# Sequence edits in a minibinder against a FlgN family protein

The target was a FlgN family protein from Synergistales.

Target sequence: MSAERLIKSTLSLIEEIEATVECLVSQREALTSGRLSDIQGLLQNVRHVAVRAQEAERDRHLKAVALAQQLRCDPSAQAIASHLPEDEAASLTSVVKRLDIVVRKLRSELEIYGRLLEESCTLGELLISRWREIGNGFGGPRGGFEVRG

Starting binder sequence: MSEEEIAKLFRKLRRLQRELARGGYDDPEIKEEIHEVRIEIYEAAKKEGLVEIALESFEEINDEFVEEAELQEALLEWLDKSPVWEEIRRRRR

Co-folded model of the target and the binder:
Amino acid sequence: MSAERLIKSTLSLIEEIEATVECLVSQREALTSGRLSDIQGLLQNVRHVAVRAQEAERDRHLKAVALAQQLRCDPSAQAIASHLPEDEAASLTSVVKRLDIVVRKLRSELEIYGRLLEESCTLGELLISRWREIGNGFGGPRGGFEVRG
Amino acid sequence: MSEEEIAKLFRKLRRLQRELARGGYDDPEIKEEIHEVRIEIYEAAKKEGLVEIALESFEEINDEFVEEAELQEALLEWLDKSPVWEEIRRRRR
Repeated sequence: MSAERLIKSTLSLIEEIEATVECLVSQREALTSGRLSDIQGLLQNVRHVAVRAQEAERDRHLKAVALAQQLRCDPSAQAIASHLPEDEAASLTSVVKRLDIVVRKLRSELEIYGRLLEESCTLGELLISRWREIGNGFGGPRGGFEVRG
Repeated sequence: MSEEEIAKLFRKLRRLQRELARGGYDDPEIKEEIHEVRIEIYEAAKKEGLVEIALESFEEINDEFVEEAELQEALLEWLDKSPVWEEIRRRRR
């Protein structure tokens, strides 16, 4: 295993995380602008890029473990860099700094997205519950009311 | 908005659902149109005080938000357990 393979897999993960962040930002903008018609298509995009990001992290981790075994060190970027020639260590450290930035941004965007969804779901559940109480209080046929194609 | 307008929206929804079925339930553009029509039905029904129609349409829209929330929770959980995040968290010490 070489440091080049780990560096390349780390760059690939950065790209997939950046793509995931872009999708989450687009989803957030659709939600806050009231463009609910866009949400289903954006949800499919988030699913696709998230799968690629998960696969890229698994690949990066496997390469980190393999290189750490060869170097007889812990599979962390810091430990691996301390066992590499100076030029390779500098390259790995540089890429890992970029990775840190995009991973922190991904986490921040997931937290923002989650708060917006939680608020929307909570309000929806309260409205559904409240409306059903009013409907039951009036009696008569209610549930099962349906207009089908 | 009148009951005629809502009835037109339901006819459009029914047409779109038939088109989606003919395509094997995979066409994302038709899915988006269905979602938009459900929002229109919800807003129109709510404005007209048609409680049962509004509740049904809103419940269908709300189920999509629940799916999104489940996805977001799964992604955050995955990230928090990932090796890359574990390293970042430890470096704060």

All structures and binding effects were predicted computationally, without experimental measurement.

## F65T + E87R

The F65T + E87R variant was predicted to bind far less avidly than its parent, the starting design. Binder F65 (helix 3) had rested against target L31, L36 and I39, while E87 (helix 4) had touched target S76 and hydrogen-bonded to the A77 backbone. Threonine offered much less hydrophobic surface and arginine reversed a charge, but no reliable complex emerged to distinguish their effects.

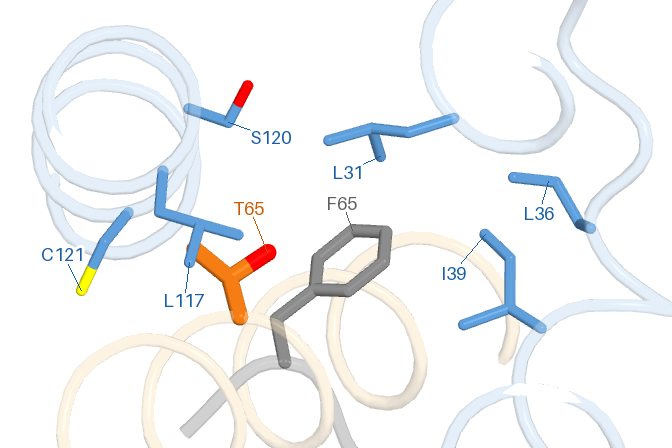
F65T near target L31, L36 and I39, with the old side chain gray, the new one orange and target residues blue. In every panel, a dashed line is a polar contact in that particular model; the discussion ignores those that don't recur across predictions.

## E52Q + P83W

With E52Q + P83W, the modelled binder appeared to bind less tightly. Binder E52 had only grazed target G143 and F145, whereas P83 in helix 4 had lain against E57 and H61. Tryptophan may have been too bulky there, although the variant's placement was uncertain.

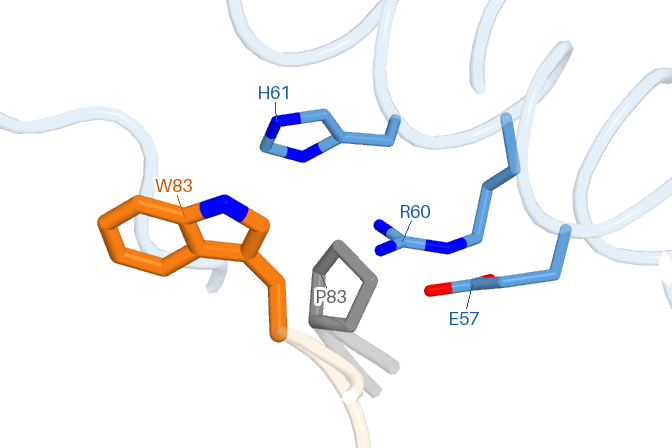
P83W near target E57, R60 and H61.

## D80N + V84I

The D80N + V84I mutant was expected to bind much as the parent did. Binder N80 replaced the salt bridge to target R107 with a hydrogen bond. I84 retained valine's backbone hydrogen bond to target E57 and its contacts with L99 and V103, and also reached R60. Both conservative edits thus preserved local interactions, though binder H35 left target L36 and S37. The parent was retained.

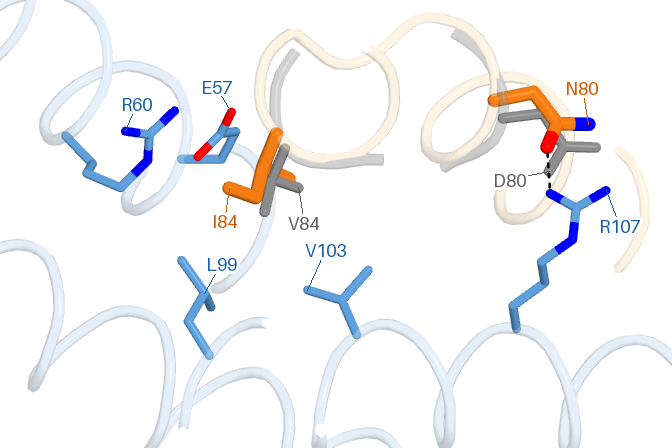
V84I and D80N near target E57, R60, L99, V103 and R107.

## S82N + I88R

Much weaker binding was predicted for S82N + I88R. Binder loop residue S82 had scarcely reached target E57, but I88 in helix 4 had covered D100 and V103. Placing a charge against V103, near target R104 and R107, was a plausible cause, though no dependable structure was obtained.

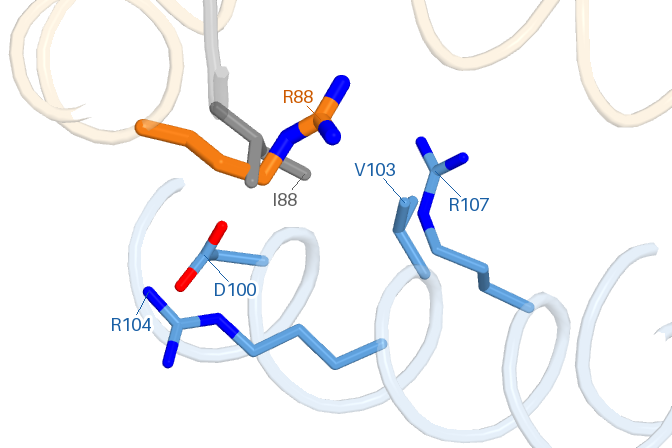
I88R near target D100, V103, R104 and R107.

## L76D + E87N

L76D + E87N seemed to hurt predicted binding severely, leaving no well-defined complex. Binder L76 in helix 3 had contacted target R107 and L110, and aspartate probably could not replace that nonpolar surface despite the nearby positive charge. E87N may also have disturbed the hydrogen bond to the target A77 backbone.

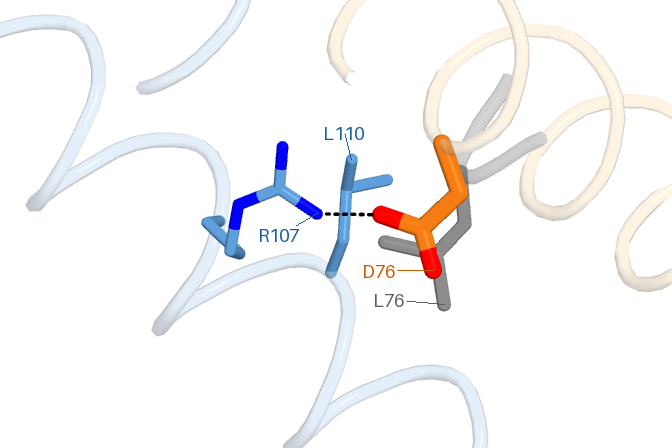
L76D near target R107 and L110.

## E68M + W78L

The E68M + W78L variant was predicted to bind less avidly than the parent. In helix 3, binder E68 had hydrogen-bonded to target Q27 beside I39, L43 and L117, and W78 had spanned A53, Q54 and E57. Methionine could not form the same bond and leucine offered less surface. Without a trustworthy model, either remained a possible cause.

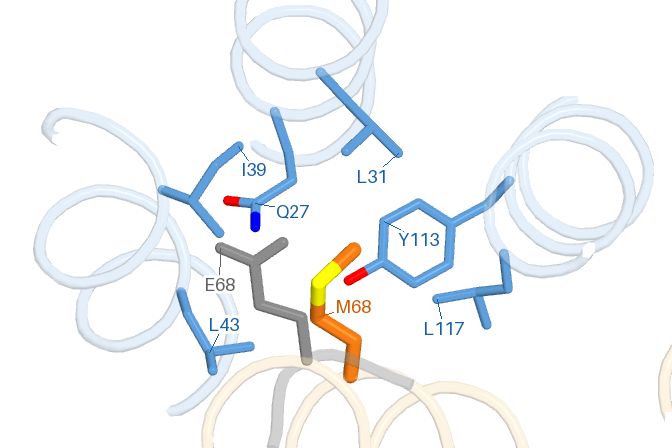
E68M near target Q27, I39, L43 and L117.

## R38N + N62L

With R38N + N62L, the modelled binder appeared to bind more tightly, and this design became the parent. Binder R38 in helix 2 had lacked a stable partner, whereas N38 met target L127 and hydrogen-bonded to W131. L62 in helix 3 extended asparagine's contact with target I128 to C121, G124 and E125, plausibly suiting this largely nonpolar surface. The binder also shifted, bringing its I41 and Y42 onto target W131 and I134, while its H35 left L36 and S37.

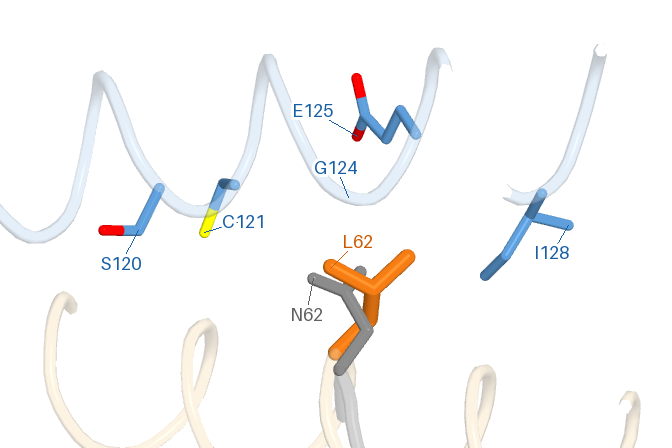
N62L near target C121, G124, E125 and I128.

## L62Y + E68M

The L62Y + E68M mutant was expected to bind about as well as the parent, which was retained. Binder Y62 touched the same target residues as leucine, suggesting room for a larger side chain. M68 lost the hydrogen bond that E68 now made to target Y113 but added L31 and I39, and binder E67 gained a salt bridge to target R47. These gains and losses may have balanced.

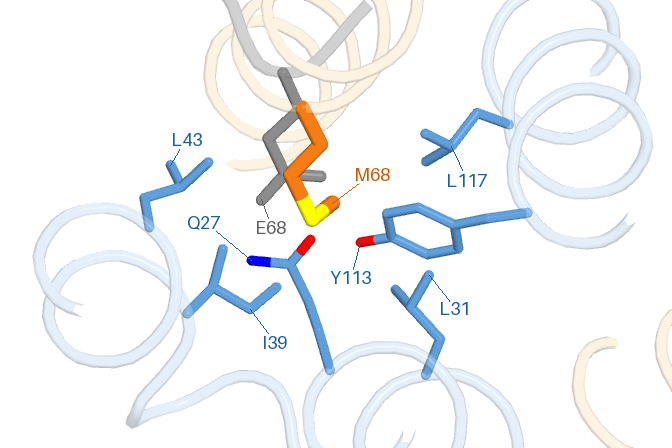
E68M near target L31, I39, L43, Y113 and L117.

## L55P + L79V

Weaker binding was predicted for L55P + L79V. Binder L55 had contacted target I128, W131 and R132, and proline, which tends to disrupt helices, maintained none of these. V79 still reached target L106 and R107, making position 55 the likelier cause. The binder also moved, separating its Y42 from target W131 and I134.

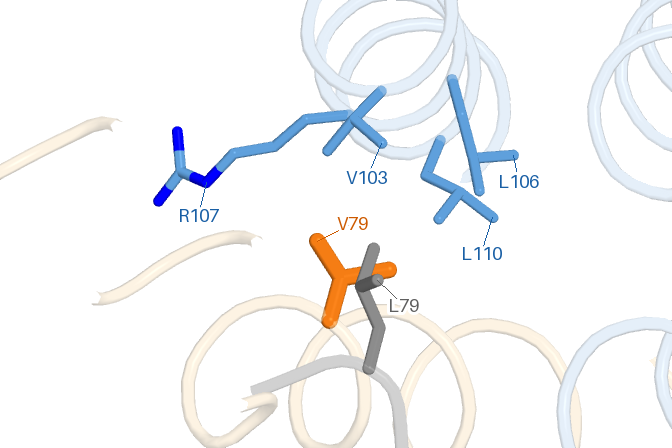
L79V near target L106 and R107.

## N38Q + L76D

N38Q + L76D seemed to impair predicted binding greatly, and no reliable arrangement was found. Lengthening binder residue 38 may have disrupted its hydrogen bond to target W131, while D76 again put a charge beside target L110. Both designs containing L76D fared very poorly, although each carried another edit.

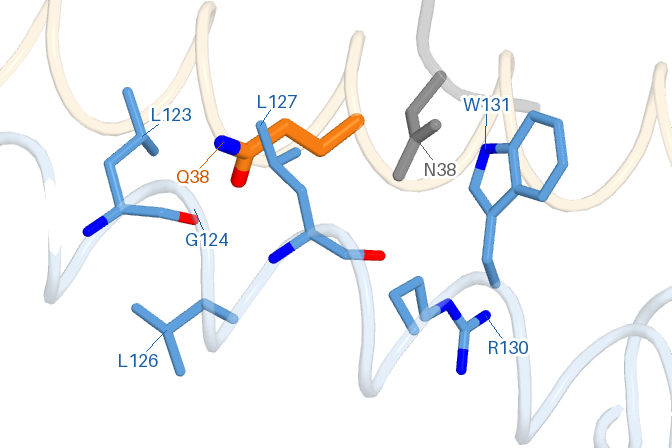
N38Q, laid onto the parent's pose, near target L127, R130 and W131.

## E36R + E67M

The E36R + E67M variant was predicted to bind more avidly and became the parent. Neither binder R36 (helix 2) nor M67 (helix 3) held a persistent target contact, and of the original glutamates only E67 had brushed target L43. Binder F58 gained target L36, while Q72 and W78 lost L110 and A53, respectively. The contacts did not explain the improvement.

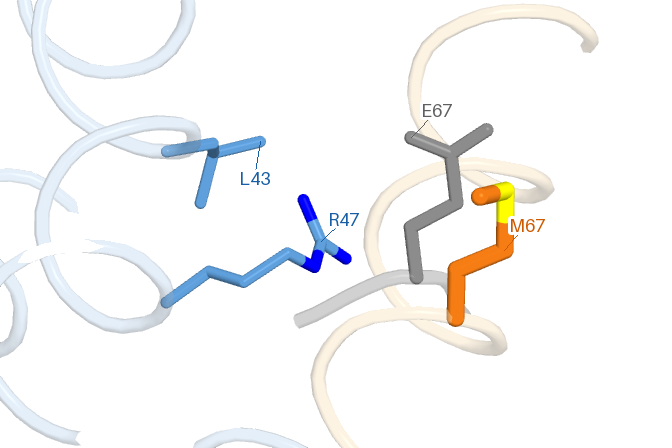
E67M near target L43 and R47.

## F58M + L71Q

With F58M + L71Q, the modelled binder appeared to bind far more tightly, and both helix 3 edits were carried forward. Binder M58 gave up target L36 but kept L127, I128 and W131. L71 had lain against target V46 and R47, whereas Q71 contacted L43 and V46 and hydrogen-bonded to Q27 and the L43 backbone. The binder repositioned, bringing its R18 to target L31 and T32 and its Y25 to E119, while its N-terminal end lost contacts. The new hydrogen bonds and methionine's flexibility may both have contributed.

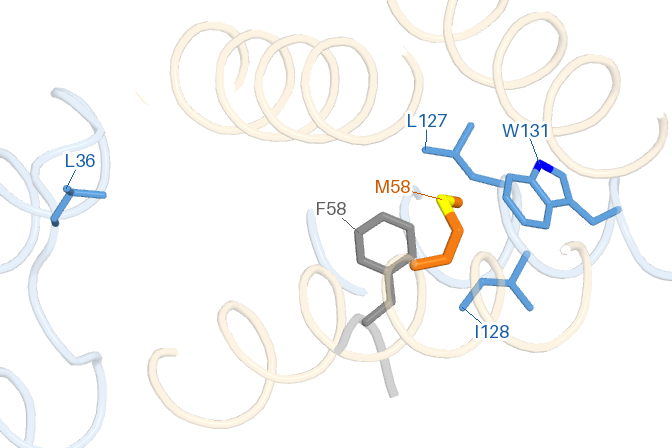
F58M near target L36, L127, I128 and W131.

## Y25F + E68M

The Y25F + E68M mutant was expected to bind less avidly than the parent. Binder loop residue F25 stayed against target L116, E119 and S120 but lost tyrosine's hydrogen bonding to S120. M68 added target Q27, I39 and L43 to the existing L117 contact. Because E68M had been tolerated alongside L62Y, the missing hydroxyl was the likelier cause, although the pose had since changed.

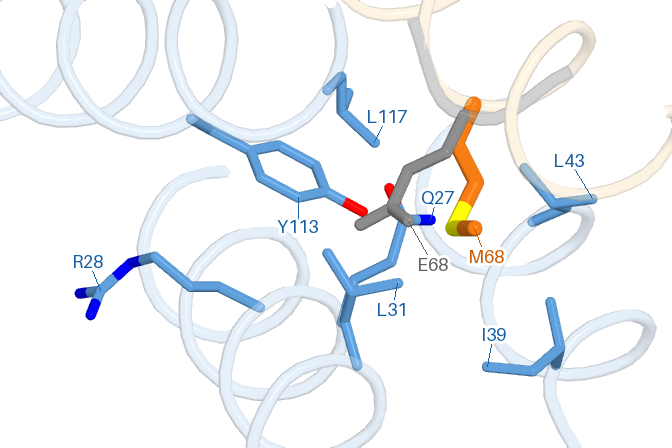
E68M near target Q27, I39, L43 and L117.

## N38Q + A69L

Far weaker binding was predicted for N38Q + A69L. Binder N38 had hydrogen-bonded to target W131 and the L127 backbone, whereas Q38 merely touched L127 and R130. L69 reached target G114, L117 and E118 where alanine had made little contact. The binder shifted, and its R18 lost target L31 and T32. Lost hydrogen bonds, crowding at position 69, or both could have been responsible.

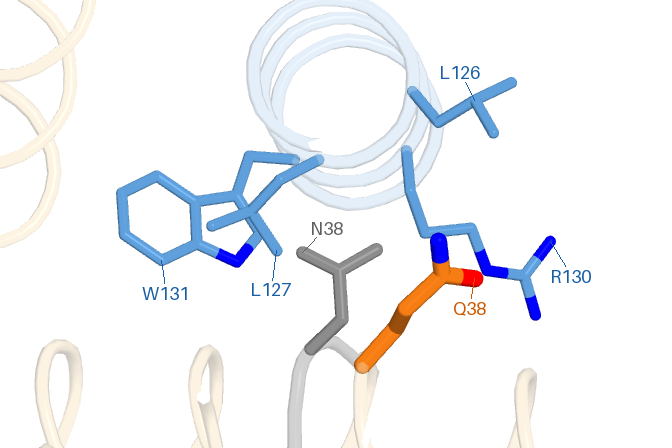
N38Q near target L127, R130 and W131.

## I41V + D80F

I41V + D80F seemed to hurt predicted binding severely. Binder V41 still touched target W131, but the neighbouring N38 no longer rested against it. F80 lay against target R107 without aspartate's salt bridge. Since N80 had been tolerated earlier, losing polar pairing altogether may have mattered more than losing the charge, though I41V could have contributed.

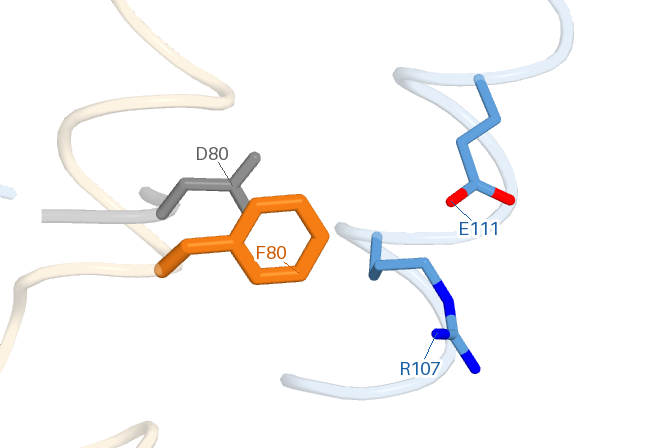
D80F near target R107 and E111.

## Final design and target preferences

The best design carried E36R + R38N + F58M + N62L + E67M + L71Q and was predicted to bind far more strongly than the starting design, with a confidently modelled interface.

Final binder sequence: MSEEEIAKLFRKLRRLQRELARGGYDDPEIKEEIHRVNIEIYEAAKKEGLVEIALESMEEILDEFVMEAEQQEALLEWLDKSPVWEEIRRRRR

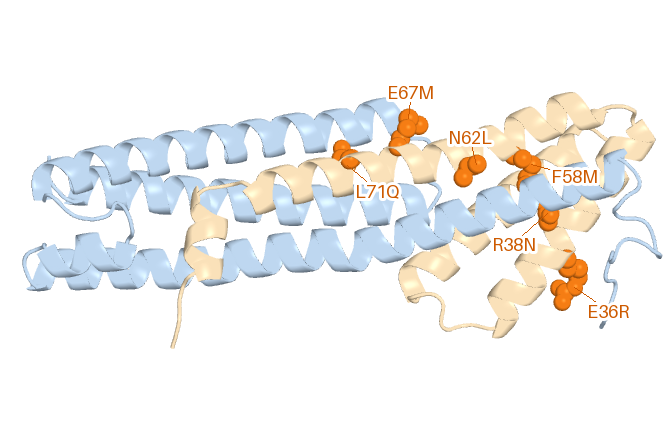
The final complex, with the target pale blue, the binder pale orange and side chains that differ from the start shown as orange spheres.

The predictions favored nonpolar coverage of the target helices, although paired edits left individual contributions uncertain. Binder L55, M58 and leucine or tyrosine at 62 covered the target from C121 to W131. F65 lay against target L117, L76 against L110, and W78 against Q54 and E57. In helix 4, compact P83 met target E57 and H61, while valine or isoleucine at 84 and I88 met V103.

They also favored well-placed polar groups: binder N38 at target L127 and W131, Q71 at Q27 and the L43 backbone, Y25 at S120, and aspartate or asparagine at 80 facing R107. The predictions argued against designs with charges at binder positions 76 or 88, proline at 55, glutamine at 38, smaller residues at 65 or 78, greater bulk at 69 or 83, replacement of E87, or phenylalanine at 25 or 80.